# Mutating a minibinder against an Algoriphagus START domain-containing protein

Target sequence: MKSLAILTFLTLFTWTQRTPQKDCELRKSAEGIEVYTCKTADSKINSIQSSFILDAPLSTLAEALLDWKNFHQWQYKIRKTEMLKSISKDEFIYRAELDAPWPVADRDMILHVKMAPSSKPGEYLFSTIGIPDFIPPKEGFIRVPVSEGHWKIKVVGKDQLEIQHSLSVDPGGVIPTWLLNLSLAEGPFETYTNLRERLAENK

Starting binder: MIFESDEEFRRALRRFYKQVEKSLELEPEDADDVLDFLENFDISGFSDKMKKMYRKMVKKVMKEIKELAEEQ

A model of the two together, with the target as the first chain:
Amino acid sequence: MKSLAILTFLTLFTWTQRTPQKDCELRKSAEGIEVYTCKTADSKINSIQSSFILDAPLSTLAEALLDWKNFHQWQYKIRKTEMLKSISKDEFIYRAELDAPWPVADRDMILHVKMAPSSKPGEYLFSTIGIPDFIPPKEGFIRVPVSEGHWKIKVVGKDQLEIQHSLSVDPGGVIPTWLLNLSLAEGPFETYTNLRERLAENK
Amino acid sequence: MIFESDEEFRRALRRFYKQVEKSLELEPEDADDVLDFLENFDISGFSDKMKKMYRKMVKKVMKEIKELAEEQ
């Protein structure tokens, strides 16, 4: 009985850790950054899954992720940000303008941002949840109807962080699949590279 | 979609062309969809100079797609 219980427990634990991300395609793998795109039940939703390592203290990453005024300096195609509501130092609602390259129309996003520790020691969660109806539409922008971002940040050593980032997005409007697919992986990859450089400069 | 100058449009068109080339490099099987988008894109609001620049870019993409198909 003890041996059967141990095998069952190990099998379940191993099985859970080996569950592959079904319906996912690797789109970019460079510089220790992996970016996947995944199919979802809703064909309008584009799911991006990413993993990478950052060589920085948690506090340095947290400051960068909460520094909404400077997101345009490292986040792909973010032109301008605007605070809409400050709830706490770790929770706010902001607007971001996405400067889409012609012929794609510019987008804006209304994002509810929150950082909190998870139930596991050394693990933190950072969420960016779209709330598109918080303010009326702005002239010249397509309001992003769905954006849901989740960062899982694990402290895995002195000044070393393991990042898993998931993003589910409907960019709104009409964009050909081939054009959208080009930016779905390249945008996140550029953001992570810029973040890594930013954290290295601020040591 | 009104550009303030021909030079502003030329820069935007060059950036877009680079994205088209990258898309075809990564996913050559998208060629028909790329051409369909480019040929059906509404340029009625463009100046005569802008229309000429756009059509020249489309012809260049068509040539590149033909060359890719011939490498088989």
């Amino acid at each position: 009985m003890k041996s059967l219980a141990i095998l069952t427990f190990l099998t379940l634990f191993t099985w859970t850790q080996r569950t592959p991300q079904k319906d996912c395609e690797l789109r970019k793998s460079a510089e220790g950054i992996e970016v996947y795109t995944c199919k979802t039940a809703d064909s309008k939703i584009n799911s991006i899954q990413s993993s990478f390592i950052l060589d920085a203290p948690l506090s340095t990453l947290a400051e960068a992720l909460l520094d909404w005024k400077n997101f345009h300096q490292w986040q792909y195609k973010i032109r301008k940000t605007e605070m809409l509501k400050s709830i706490s130092k770790d929770e706010f609602i902001y607007r971001a303008e996405l400067d889409a390259p012609w012929p794609v129309a510019d987008r804006d996003m209304i994002l509810h941002v929150k950082m909190a520790p998870s139930s596991k020691p050394g693990e933190y969660l950072f969420s960016t949840i779209g709330i598109p109806d918080f303010i009326p539409p702005k002239e010249g922008f397509i309001r992003v109807p769905v954006s849901e971002g989740h960062w899982k940040i694990k402290v895995v050593g002195k000044d070393q962080l393991e990042i898993q980032h998931s993003l589910s997005v409907d960019p709104g409007g009409v964009i050909p699949t081939w054009l959208l697919n080009l930016s779905l992986a390249e945008g996140p990859f550029e953001t992570y590279t810029n973040l890594r450089e930013r954290l290295a400069e601020n040591k | 979609m009104i550009f303030e100058s021909d030079e502003e449009f030329r820069r935007a068109l060059r950036r877009f062309y680079k994205q088209v080339e990258k898309s075809l490099e990564l996913e050559p099987e998208d060629a028909d969809d790329v051409l369909d988008f480019l040929e059906n894109f509404d340029i009625s609001g463009f100046s005569d100079k802008m229309k000429k620049m756009y059509r020249k870019m489309v012809k260049k993409v068509m040539k590149e797609i033909k060359e890719l198909a011939e490498e088989q």

Every structure and outcome here is a model's prediction, and none is a laboratory measurement.

## Step 1: F9P and F46W

We begin with binder mutations F9P and F46W, and predicted affinity decreases sharply. Both phenylalanines rest against target W102 in the parent, our best design so far, but the variant cannot be placed reliably. Proline may disrupt helix 1, or tryptophan may crowd the loop. We keep the parent.

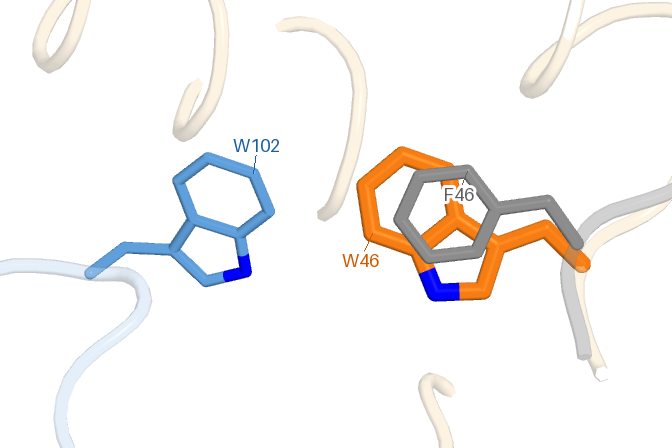
F46W beside target W102, with the old side chain gray, the new one orange and the target blue. Only one of the repeated predictions is pictured each time, with dashes for its possible hydrogen bonds; some don't hold up in repeat predictions, and the text doesn't count them.

## Step 2: K51Q

With K51Q, predicted binding is essentially unchanged. Neither side chain at this helix 3 position makes lasting contact with the target, so the charge probably matters little. The parent stays.

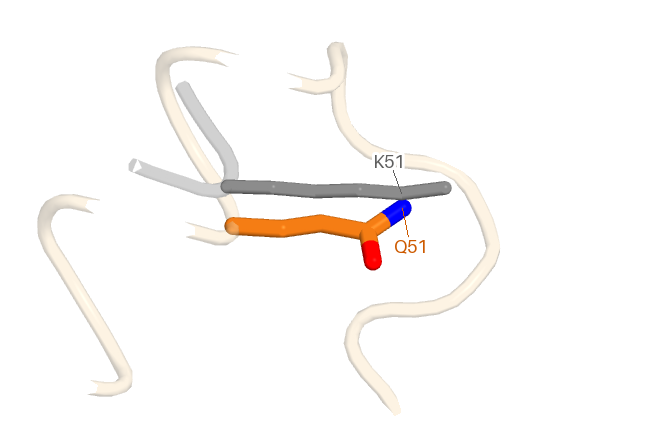
K51Q, with no target residue near enough to draw.

## Step 3: A12E and S23D

A12E and S23D make the design far less likely to bind, by the model. In the parent's helix 1, A12 grazes target W102 and S23 lies against target W178. The variant has no dependable pose, perhaps because carboxylates are costly to bury beside tryptophans. We drop both.

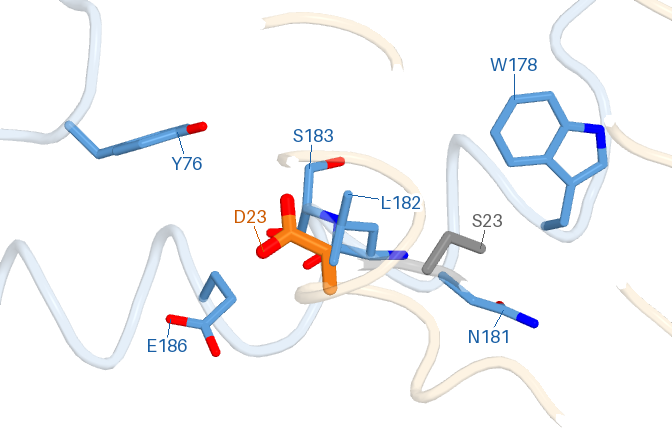
S23D laid onto the parent's pose, near target W178, N181, L182 and E186.

## Step 4: F37M

Now F37M alone, and predicted binding is much weaker. From helix 2, F37 meets target P103, P176 and W178; with methionine, the model finds no convincing arrangement. A flexible chain seems a poor substitute for a flat ring here, so the parent stands.

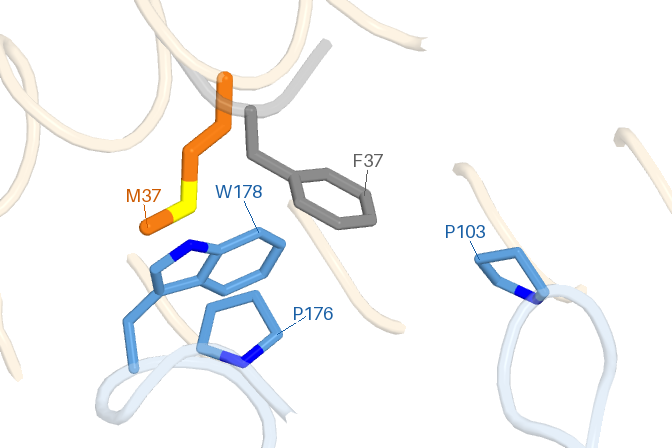
F37M laid onto the parent's pose, beside target P103, P176 and W178.

## Step 5: Q19T and F37Y

With Q19T and F37Y, predicted affinity increases. Tyrosine keeps the ring and the same partners, target P103, P176 and W178. Threonine, like glutamine, touches target L182, and binder A12 now settles against target W102. The fit may be snugger, though we cannot credit either mutation alone. This becomes the parent.

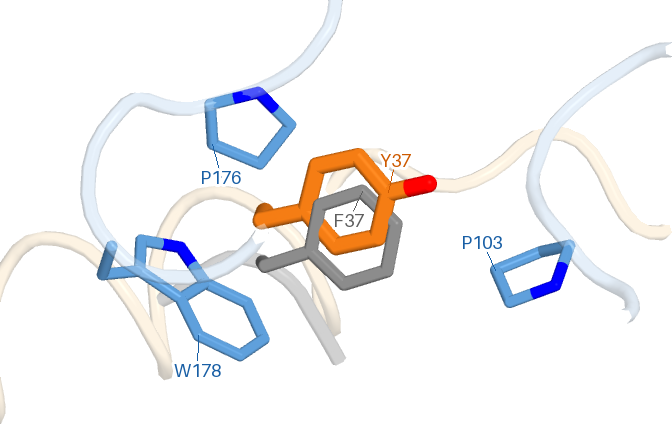
F37Y with target P103, P176 and W178.

## Step 6: F16L

Next is F16L in helix 1, and predicted binding is stronger. Leucine holds target W102 and P103 but gives up W178 and L179, while binder L13 loses its hold on W102. In exchange, binder T19 reaches target P101 and W178, and binder K22 gains a salt bridge to target E190. A smaller, still hydrophobic residue may let the helix seat better. We carry L16 forward.

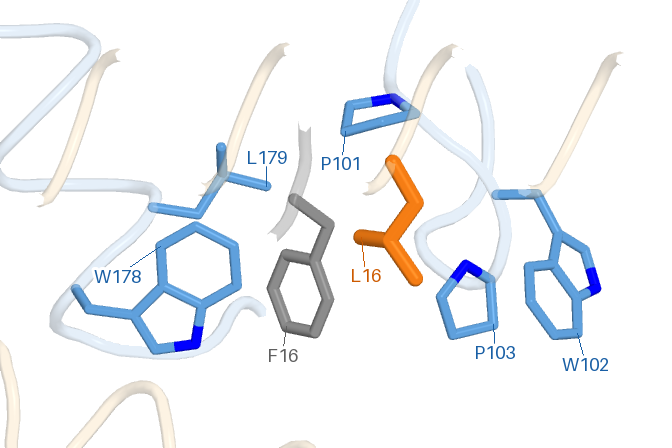
F16L among target P101, W102, P103, W178 and L179.

## Step 7: E27L and F46Y

E27L and F46Y, both in loops, make the design more likely to bind, by the model. Binder E27 forms a salt bridge with target R27 and touches N181 and A185; leucine instead lies against target N181 and L182, as binder L26 leaves L182 and E186. Y46 stays on target W102 and adds a hydrogen bond to it. Either the nonpolar contact or the new bond could explain the gain. Both mutations join the parent.

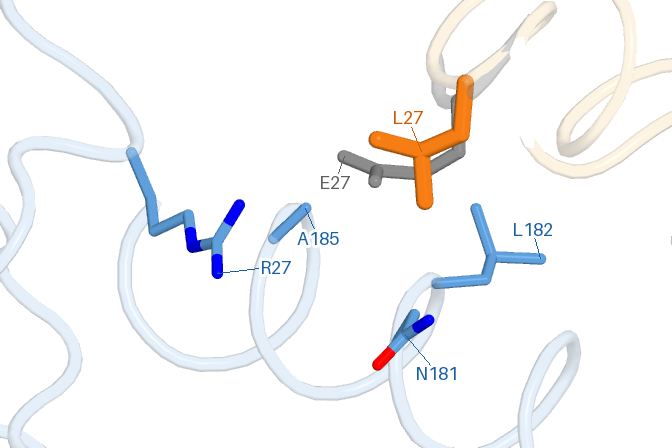
E27L with target R27, N181, L182 and A185.

## Step 8: L13F and Y54N

For L13F with Y54N, predicted affinity decreases steeply. F13 makes fuller contact with target W102 than leucine does, but in helix 3, N54 loses the tyrosine's contact with it. Binder Y46 also loses its hydrogen bond. A ring added on one side apparently cannot replace one removed elsewhere, or itself crowds the site. We keep neither.

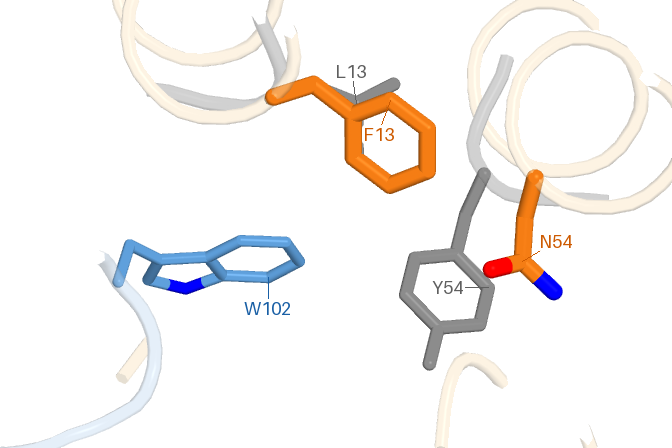
L13F and Y54N around target W102.

## Step 9: F9L and F41G

F9L and F41G give much weaker predicted binding. The parent's F9 touches target W102, and its loop residue F41 covers W102 and P103. The variant's placement is uncertain. Glycine plausibly leaves a hole and loosens the loop, although leucine may contribute. We return to the parent.

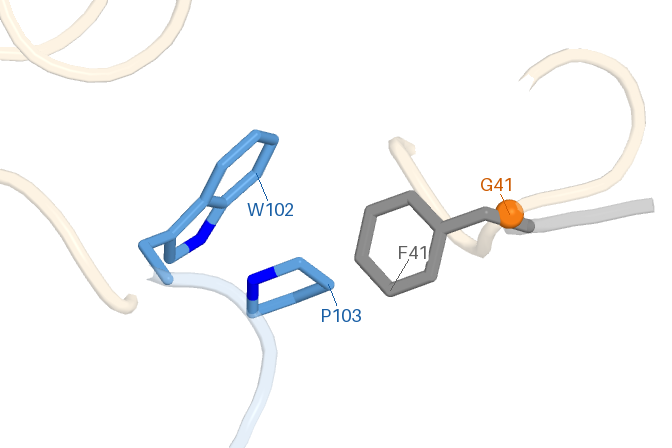
F41G laid onto the parent's pose, beside target W102 and P103.

## Step 10: F9M and F41M

Try F9M and F41M, and predicted affinity holds about level. M41 preserves contact with target W102 and P103, whereas M9 disengages. Binder M1 leaves W102 and binder Y37 leaves P103, but binder L13 and M50 move onto W102, perhaps compensating. So these two rings appear replaceable, but without a gain we retain the parent.

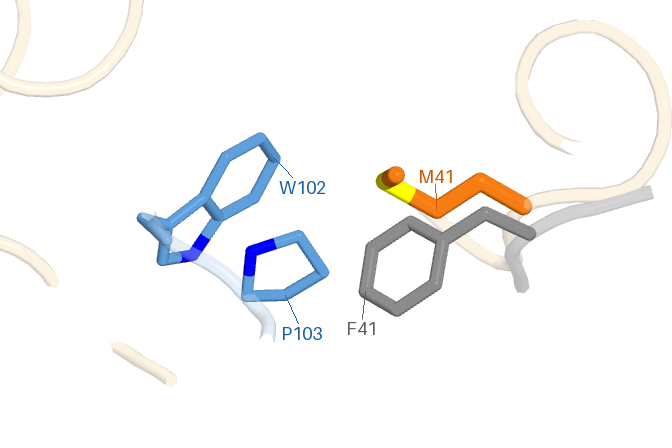
F41M against target W102 and P103.

## Step 11: R15K and L16Y

With R15K and L16Y, predicted binding is weaker. K15 loses arginine's faint contact with target P101. Y16 adds target W178 to W102 and P103, yet binder T19 and Y37 slip off P101 and P103, respectively, and binder E29 approaches the like-charged target E25. As with phenylalanine, a ring at 16 may be too bulky. Both are discarded.

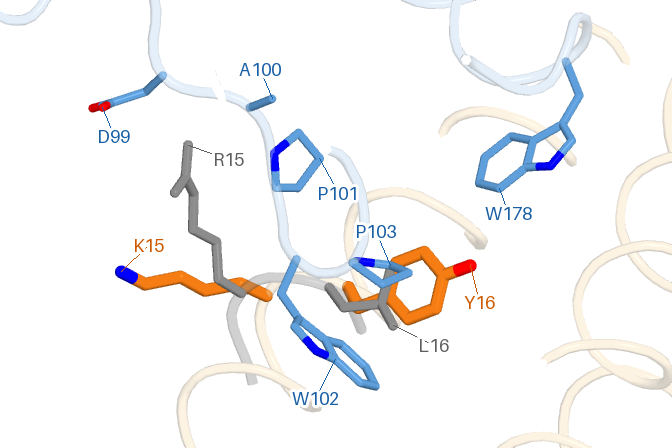
L16Y and R15K near target P101, W102, P103 and W178.

## Step 12: F3W and L16Q

Pair F3W with L16Q, and predicted affinity decreases. Either ring at loop position 3 touches target W102. Glutamine keeps W102 but loses target P103, and binder Y46's hydrogen bond disappears. A polar amide probably suits this greasy spot less well than leucine, though W3 may share responsibility. The parent remains.

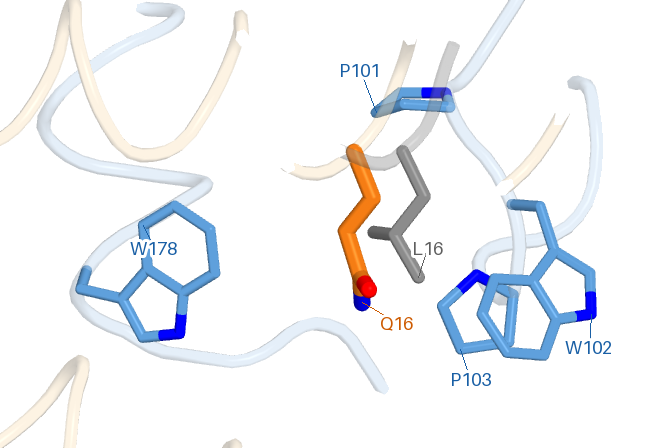
L16Q with target P101, W102, P103 and W178.

## Step 13: F9H and D30E

F9H and D30E leave the design much less likely to bind, by the model. In helix 2, E30 preserves aspartate's contact with target W178 and hydrogen bond to N181. H9 leaves target W102, binder T19 and Y37 lose target P101 and P103, and binder Y46 loses its hydrogen bond. M9 also leaves W102 without such a penalty, so histidine's polarity or glutamate's length may be the difficulty. We set both aside.

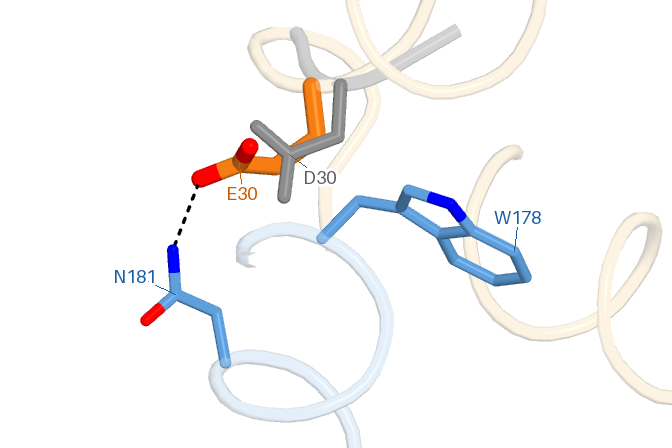
D30E beside target W178 and N181.

## Step 14: S23K and L27V

Under S23K and L27V, predicted binding weakens. K23 keeps serine's contact with target W178, hydrogen bonds to its backbone and reaches L182. But the shorter V27 loses target N181 and L182, binder K22 loses L182 and its E186 salt bridge, and binder D30 loses its bond to N181. Lysine may be displacing its neighbors. We stay with the parent.

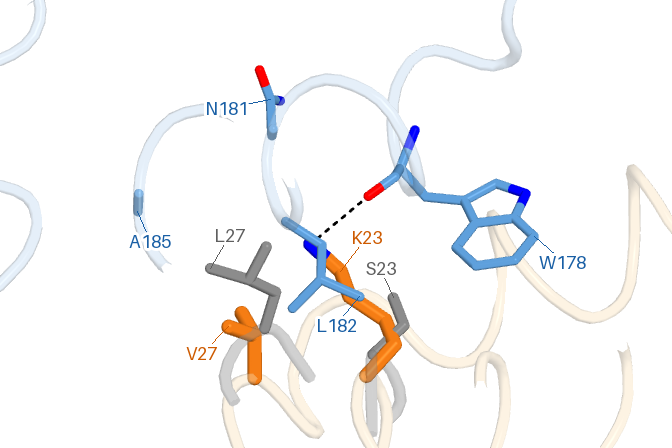
S23K and L27V near target W178, N181, L182 and A185.

## Step 15: V20F and D30M

V20F and D30M bring a large decrease in predicted affinity. F20 touches target W178, as valine does from helix 1. M30 spreads over target T177, W178 and N181 but lacks aspartate's hydrogen bond. E30 keeps that bond and also accompanies a large drop, so excess bulk around W178 is a possible common cause. Neither mutation is kept.

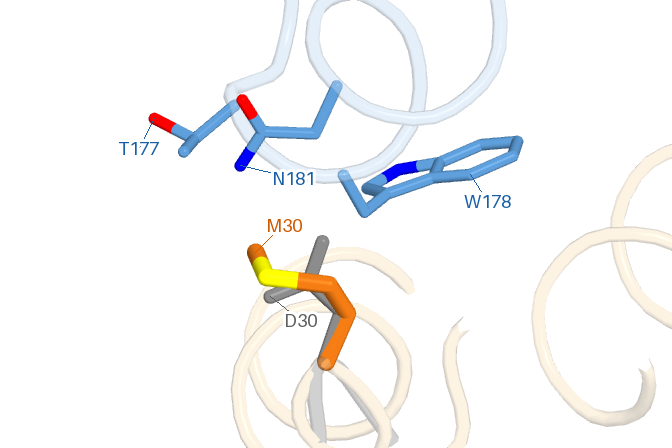
D30M near target T177, W178 and N181, with the parent laid onto the new pose.

## Step 16: K22R

With K22R in helix 1, predicted binding stays much the same. Arginine preserves the contact with target L182 and the salt bridge to E186, suggesting either positive side chain serves. We keep lysine.

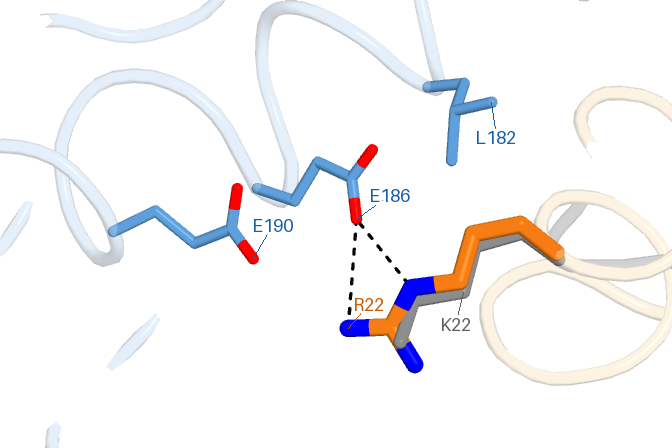
K22R with target L182, E186 and E190.

## The resulting design

The best design comes from step 7 and carries F16L, Q19T, E27L, F37Y and F46Y. Its predicted binding is far stronger than the starting binder's, with a confidently modelled interface.

Final binder: MIFESDEEFRRALRRLYKTVEKSLELLPEDADDVLDYLENFDISGYSDKMKKMYRKMVKKVMKEIKELAEEQ

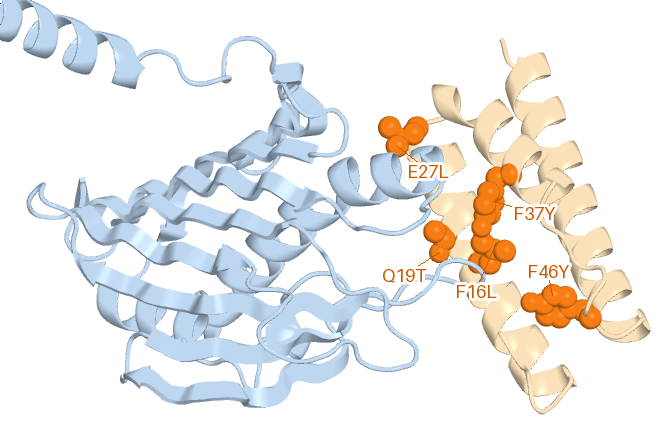
The whole complex, with the target pale blue, the binder pale orange and mutated side chains as orange spheres.

## What the predictions favor

The predictions favor enclosing two target tryptophans. Around W102, the binder places M1, F3, F9, A12, L16, F41, Y46 and Y54. Position 16 does best with leucine, tyrosine at 46 offers a hydrogen bond, and methionines are tolerated together at 9 and 41.

Around target W178, the model prefers an aromatic ring at binder position 37, with compact T19, V20, S23 and D30 nearby. At the edge, binder L27 covers target N181 and L182, and a positive residue at 22 pairs with target E186.

Avoid methionine at 37. Paired mutations also caution against new charges at 12 and 23, extra bulk at 20 and 30, proline or histidine at 9, and small replacements at 27, 41 and 54, though their individual effects remain unresolved.